Nanobody binding to dihydropteroate synthase

A loop methionine offers its flexible, oily side chain at a site on the target, bacterial dihydropteroate synthase, an enzyme of folate synthesis. All structures and binding effects here come from computation, not measurement.

Target: MFVIGERINGMFRSVARAIRERDAAAIADLARRQVAAGAQALDLNTGPTGDDPAEVMTWLVQTVQEAVDVPLSMDSPKPAVVAAGLRACRGRAIINSTTGARERLDALLPLAQEFGASLIALTIDERGIPRNAAARAEIALGIVAAAVEAGLPTDRLYLDPIVLPVSAAQDQCREALEAIGAFRSLCQPPPHILIGLSNVSQGAPNRPLINRTYLVMAMALGVDAAIADPLDRDLMDALRTASILLNQEIYAEGYLQPQPAA

Starting nanobody: QVQLVESGGGLVQPGGSLRLSCVDSRSLLSDYPTNWYRQAPGKERELVAALFTEGMPIYADSVKGRFTISRDNAKNTVYLQMRDLKPEDTAVYYCNLGGRSGSPDGPWGQGTQVTVSS

This is the structural model for those sequences.
Amino acid sequence: MFVIGERINGMFRSVARAIRERDAAAIADLARRQVAAGAQALDLNTGPTGDDPAEVMTWLVQTVQEAVDVPLSMDSPKPAVVAAGLRACRGRAIINSTTGARERLDALLPLAQEFGASLIALTIDERGIPRNAAARAEIALGIVAAAVEAGLPTDRLYLDPIVLPVSAAQDQCREALEAIGAFRSLCQPPPHILIGLSNVSQGAPNRPLINRTYLVMAMALGVDAAIADPLDRDLMDALRTASILLNQEIYAEGYLQPQPAA
Amino acid sequence: QVQLVESGGGLVQPGGSLRLSCVDSRSLLSDYPTNWYRQAPGKERELVAALFTEGMPIYADSVKGRFTISRDNAKNTVYLQMRDLKPEDTAVYYCNLGGRSGSPDGPWGQGTQVTVSS
């Protein structure tokens, strides 16, 4: 299970303040805490900012990569901001995200190739909202076809079924899960399957419970990556337990026992 | 710094209509998902509608078919068009910016009161 830590995001007040003040120590600390908690990559999102978002993304990449040595996900709706992050990144990078829309694929597939980056692709396109798992799979097939045409290896493609909030789109929680199964059948070897987990609980109480429950359900269906909060200990314990129960990790005595100093 | 301002609330009779507006003076609404929440007296704040990435709208079941979320990029404004209003819709309505791909909620506005009086 590949975990991308979600916490370096300018939507959080403390991160927005750190960005505004260029508080590198606060960003570096948050990066280290997420990696220490089990994140294998970090998502970087400028949030709404008064500064040039390309400059903010560059600063975030520079700051984070001095603190930790993990892949960095460039999370922006603007290809220019993604490109700024890719240019600043010394290590492996992830583009977050394209869609199935032709204009976005044409902008982002060349960047993925130029920088050797992985690509997250949301299964939505110009036709609007996918109504069910089959509609998501149809869009996913179009994304796979475009990636193959562009020469992107399937092990650098992450298909996202689009997790929607239970509080407003309850029926879509199941449809996103069913799309995971459909994505696994699209090609051999299958591309990676990724969810933005925290969206399932947007606007609902008991977000930690909803998030860890949904993650375990998604893992059972074959999801292999998530953008999630690694600082949620119960979530990470559920993830480790589910990995063992799915025979993806060898059972060992004390797999949840406290270890000396982390 | 983002400053969201809601407007358009008021007193209306059942069956009536209102259009709420959410404006960011900093011109950032087009880059991020924008959400409408409401909070009735003594209740938890609940998600009413969201305009997700690529302009994908979603609605709570209680308002589907009656409420429409839209965006006017030229005015940097997100609207909530409310039709067939019911007493149960009485609440303070808030807009906020959301993150992408399940990111946490962004900044909040001050709210605008909607009262549906029988």

Numbering is sequential along each chain, not by an antibody scheme. Swaps are made in the binder, and each design is compared with the incumbent, the best so far.

Q: Binder Pro104, in CDR3, rests against target Phe12. Is predicted binding improved by p.Pro104Ser?

A: It appears so, and the swap is kept. Serine lies against target Met11, and binder Tyr37 gains a hydrogen bond to target Gln202. Removing proline's ring may let the loop settle.

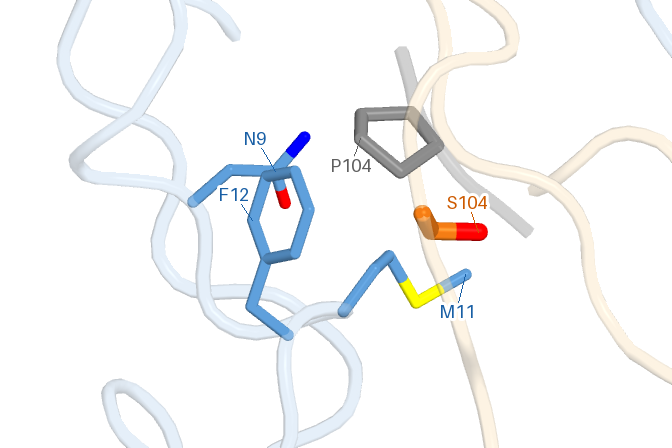
The p.Pro104Ser swap near target Met11 and Phe12, with the old side chain gray, the new orange and target residues blue. The close-ups each come from a single predicted structure, whose polar contacts are dashed; the text goes by what most predictions agree on, which may be fewer bonds.

Q: Glu54, in CDR2, touches target Thr99 and Ile124. Evaluate p.Glu54Gln: better predicted binder, worse, or equivalent?

A: Worse. Glutamine keeps Thr99 but loses Ile124, and CDR3 loses hydrogen bonds to target Ser97 and Asn199. Why so similar a side chain disturbs another loop is unclear.

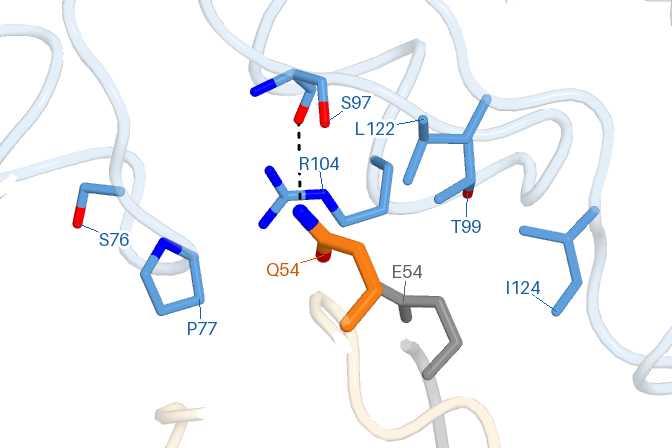
The p.Glu54Gln swap near target Thr99, Arg104 and Ile124.

Q: Tyr32, in CDR1, covers target Met11, Gly47 and Pro48 and hydrogen-bonds to Gly47's backbone. Binder Asn35 bonds to target Gln202, Met56 meets target Gly128 and Ile129, and Gly98 grazes Met11. What do p.Tyr32Ser, p.Asn35Thr, p.Met56Thr and p.Gly98Tyr together do to predicted affinity?

A: They reduce it, and the binder docks differently. Ser32 only brushes the target, neither threonine holds a steady contact, and Tyr98 meets target Asn199. Losing the Tyr32 ring plausibly contributes.

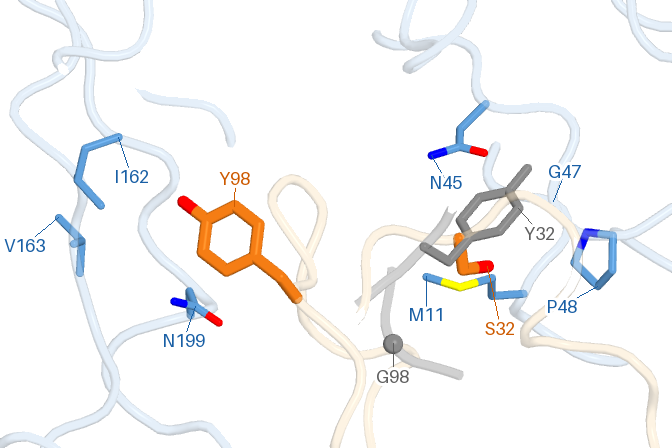
The p.Tyr32Ser and p.Gly98Tyr swaps near target Met11, Pro48 and Asn199.

Q: Tyr32 sits as before, while CDR3's Gly102 hydrogen-bonds through its backbone to target Asn199 and Arg207. Does a design with p.Tyr32Phe and p.Gly102Leu retain less predicted affinity than the incumbent?

A: Yes, far less. Phenylalanine preserves the packing but lacks the hydroxyl for Gly47, and Leu102 loses the backbone bonds, perhaps because its bulk displaces the loop. Either could be responsible.

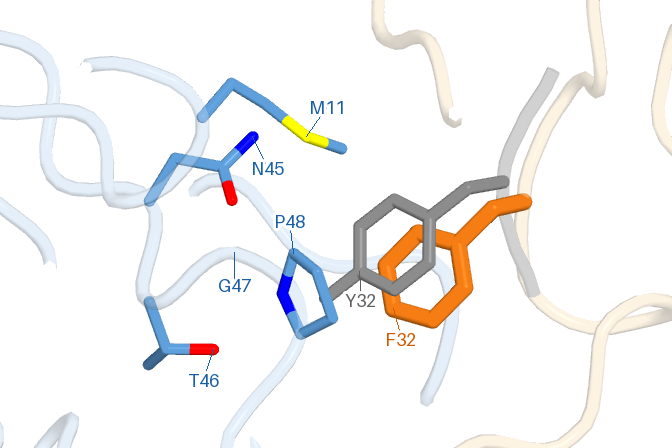
The p.Tyr32Phe swap near target Met11, Gly47 and Pro48.

Q: Glu54 still lies against target Thr99 and Ile124. Is predicted binding improved by p.Glu54Ser?

A: It appears not; binding worsens sharply. Serine scarcely reaches Ile124, and binder Phe52 leaves target Pro165 and Asn199. Serine is probably too short to cover this patch.

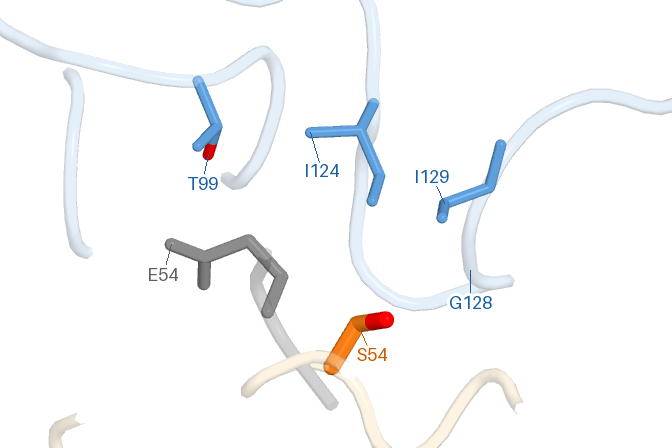
The p.Glu54Ser swap near target Thr99 and Ile124.

Q: Met56, in CDR2, contacts target Gly128 and Ile129, and CDR3's Gly98 brushes target Met11. Evaluate p.Met56Leu with p.Gly98Leu: better predicted binder, worse, or equivalent?

A: Much worse. The complex cannot be modelled with confidence, so contacts offer no explanation. A branched leucine may fit poorly at either position.

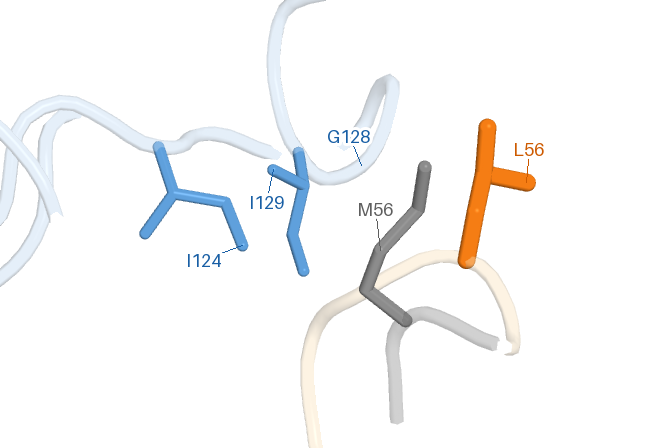
The p.Met56Leu swap near target Ile124, Gly128 and Ile129.

Q: In CDR3, Leu97 rests on target Pro48, and Asp105 contacts target Phe12 and hydrogen-bonds with target Arg13. Ser103 and Gly106 only skim the surface. How do p.Leu97Gly, p.Ser103Thr, p.Asp105Ser and p.Gly106Ser affect predicted affinity?

A: They reduce it greatly. The binder shifts, with Gly97 bonding to target Gln202 and Ser105 to target Arg207, while Tyr32 and Asn35 lose their hydrogen bonds. Giving up the Pro48 and Arg13 contacts together may unseat the loop.

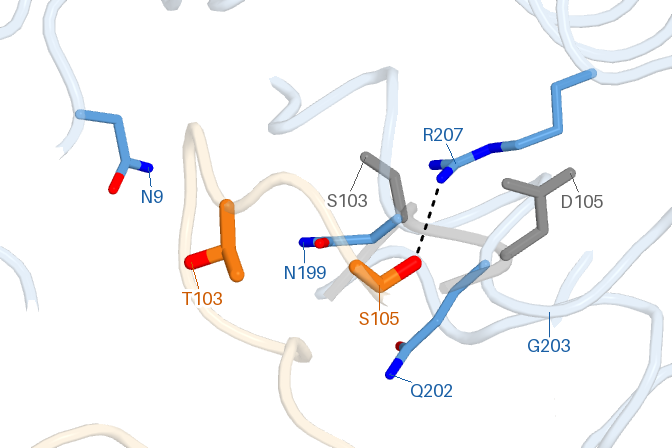
The p.Ser103Thr and p.Asp105Ser swaps near target Asn199, Gln202 and Arg207, with the old binder laid onto the new pose.

Q: Thr53, in CDR2, touches target Leu122, and Gly98 grazes target Met11. With p.Thr53Ile and p.Gly98Ser, is predicted affinity lower than the incumbent's?

A: No, it is higher, and both swaps carry forward. Neither new residue touches much, but binder Glu54 gains a salt bridge to target Arg104 and Ser103 settles against target Phe12. The benefit seems indirect.

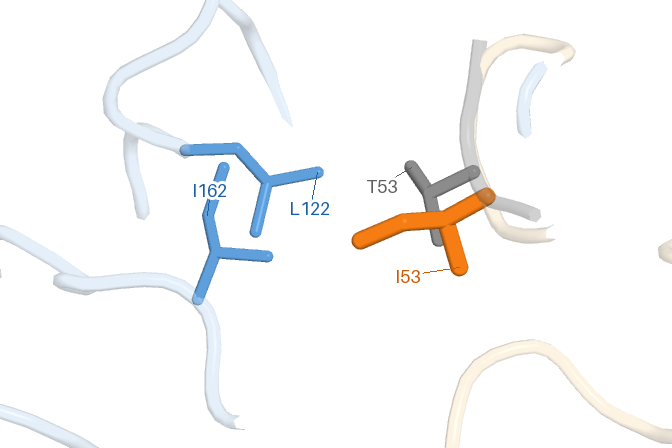
The p.Thr53Ile swap near target Leu122 and Ile162.

Q: In CDR2, Phe52 contacts target Leu164, Pro165 and Asn199, Ile53 brushes target Leu122, and Pro57 meets target Ile129. Binder Ser104 now just grazes target Met11. Is predicted binding improved by p.Phe52Tyr, p.Ile53Pro, p.Pro57Phe and p.Ser104Ala?

A: It appears not; little changes, and the incumbent stays. Ala104 packs against Met11 and Phe12 and Phe57 keeps Ile129, but Tyr52 sits loosely, Pro53 loses contact and Glu54's salt bridge disappears. Gains and losses may cancel.

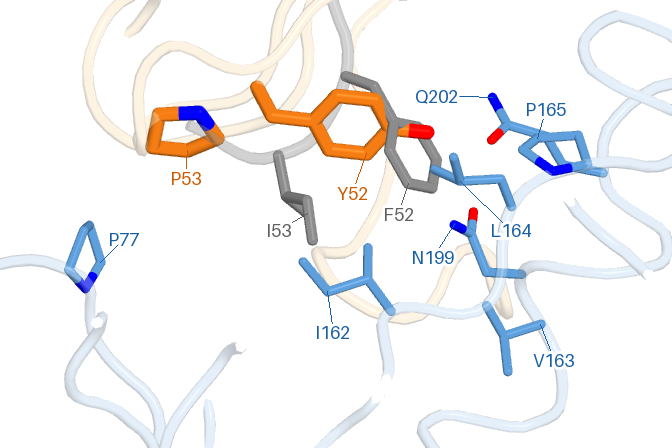
The p.Phe52Tyr and p.Ile53Pro swaps near target Pro77, Leu164 and Pro165.

Q: CDR3's Arg100 pairs with target Asp75 and bonds to target Ser97. Binder Glu54 touches target Thr99, Ile124 and Arg104, Phe52 sits as before, and CDR1's Pro33 has no steady partner. Evaluate p.Pro33Asn, p.Phe52Tyr, p.Glu54Phe and p.Arg100Tyr together: better predicted binder, worse, or equivalent?

A: Better, and all are kept. Tyr100 nestles among target Asn96, Leu122, Gly196 and Ile227, hydrogen-bonding to Asp160, Gly196 and Asn199. Phe54 spans target Pro77, Thr99, Arg104 and Leu122, Tyr52 bonds to target Gln202, and Asn33 stays free. Aromatic rings likely fill these partly oily surfaces better than the charged residues do, though no swap is tested alone.

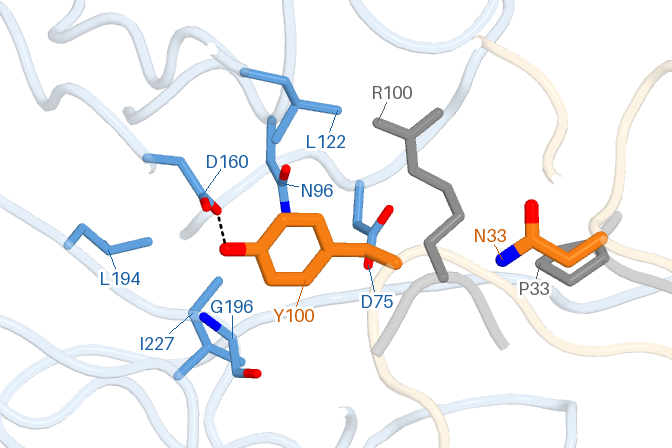
The p.Arg100Tyr and p.Pro33Asn swaps, with target Asp75, Leu122, Asp160 and Ile227.

Q: Phe54 and Tyr100 hold those contacts, binder Ser103 bonds to target Glu6 and Ser198, and CDR1's Leu28 grazes target Lys78. What do p.Leu28Val, p.Phe54Ile, p.Tyr100Asp and p.Ser103Asp do to predicted affinity?

A: They reduce it. Val28 skims target Pro48, and Ile54 packs only against target Ile124. Asp100 sits near target Asp75, and Asp103 near Glu6, although it also pairs with target Arg207. Charge repulsion and lost aromatic packing are plausible causes.

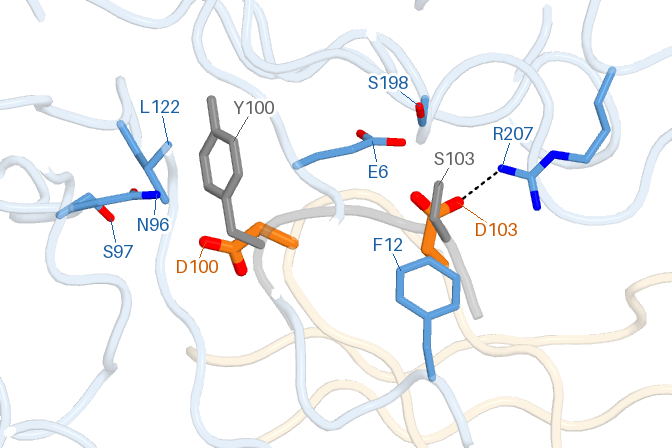
The p.Tyr100Asp and p.Ser103Asp swaps near target Glu6, Leu122 and Arg207.

Q: Binder Met56 now leans on target Gly128. Does the p.Met56Gly design retain less predicted affinity than the incumbent?

A: No, it holds more and takes over. Glycine hardly touches the target, but neighbouring Gly55 forms a backbone-to-backbone hydrogen bond with target Ile129, which Tyr52 also reaches. Dropping the side chain probably lets CDR2 approach more closely.

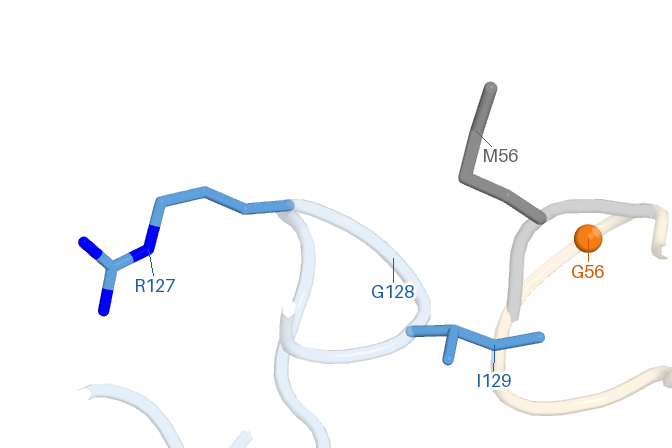
The p.Met56Gly swap near target Arg127, Gly128 and Ile129.

Q: Ile58, in CDR2, lies against target Pro165 and Ala168. Is predicted binding improved by p.Ile58Leu?

A: It appears not; binding is about the same, so isoleucine stays. Leucine adds target Ile129, while binder Leu47 loses Ala168. Either oily shape seems to serve.

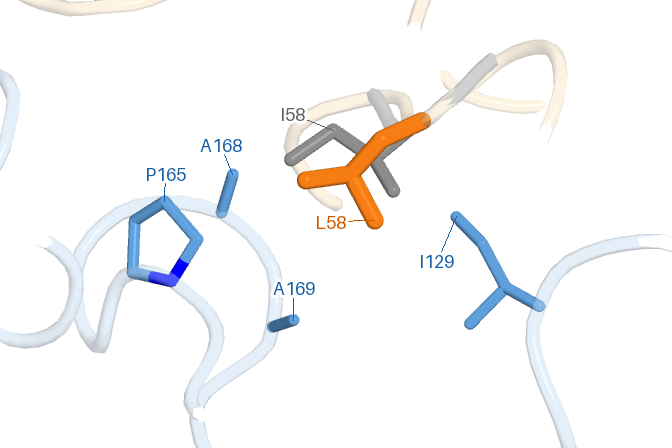
The p.Ile58Leu swap near target Ile129, Pro165 and Ala168.

Q: Binder Ile53 now rests on target Pro77. Evaluate p.Ile53Tyr: better predicted binder, worse, or equivalent?

A: Roughly equivalent, and the incumbent stands. Tyrosine keeps Pro77, while binder Phe54 trades Pro77 and Thr99 for target Ile124. Extra bulk seems merely to rearrange the packing.

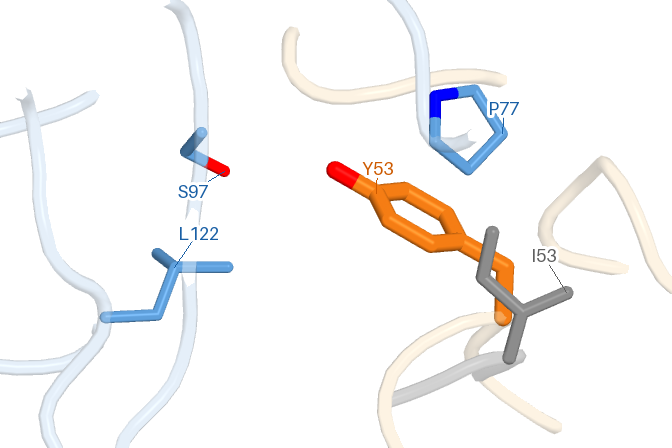
The p.Ile53Tyr swap near target Pro77, Ser97 and Leu122.

Q: CDR3's Asp105 touches target Phe12 and holds target Arg13 through a salt bridge and hydrogen bonds. What does p.Asp105Tyr do to predicted affinity?

A: It reduces it. Tyrosine bonds to target Arg207 instead, and binder Ser101 and Ser103 lose bonds to target Glu6 and Ser198, respectively. Aspartate's hold on Arg13 probably steadies the loop.

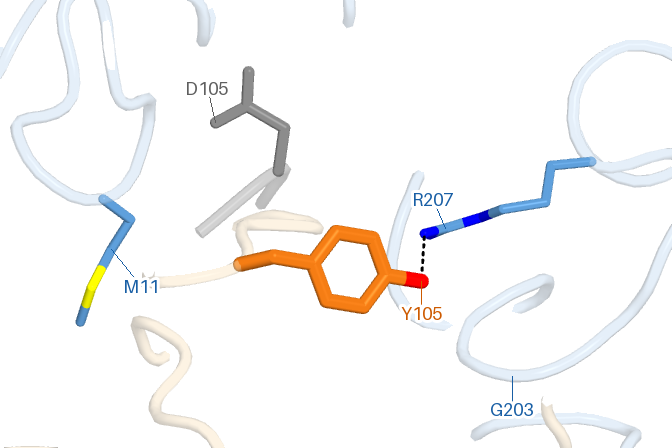
The p.Asp105Tyr swap near target Met11, Gly203 and Arg207, with the old binder laid onto the new pose.

The best design carries p.Pro33Asn, p.Phe52Tyr, p.Thr53Ile, p.Glu54Phe, p.Met56Gly, p.Gly98Ser, p.Arg100Tyr and p.Pro104Ser. It is predicted to bind far better than the start, with a confidently modelled interface.

Final nanobody: QVQLVESGGGLVQPGGSLRLSCVDSRSLLSDYNTNWYRQAPGKERELVAALYIFGGPIYADSVKGRFTISRDNAKNTVYLQMRDLKPEDTAVYYCNLSGYSGSSDGPWGQGTQVTVSS

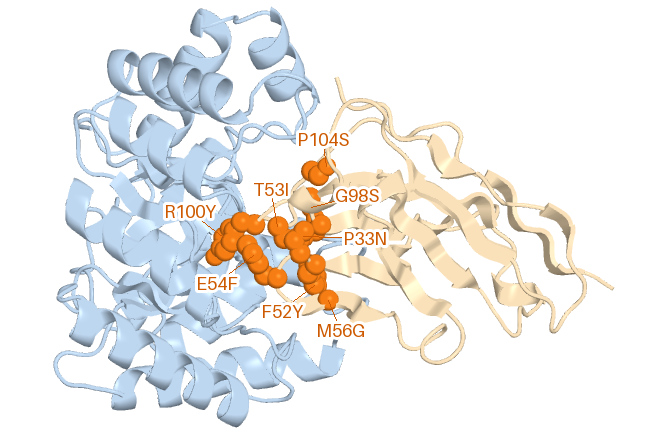
The final complex, with the target pale blue, the binder pale orange and side chains that differ from the start as orange spheres.

For this target, the predictions favor aromatic binder residues at three places: Tyr32 over target Met11 and Pro48, Phe54 across target Pro77 and Leu122, and Tyr100 reaching target Asp160. They favor Asp105 opposite target Arg13, small residues from 101 to 104 in CDR3, glycine at 56, and an oily side chain at 58. Designs fare worse with glutamine or serine at 54 or tyrosine at 105. On the weaker evidence of combined swaps, the predictions also argue against bulk at 98 or 102 and acidic side chains facing target Asp75 or Glu6.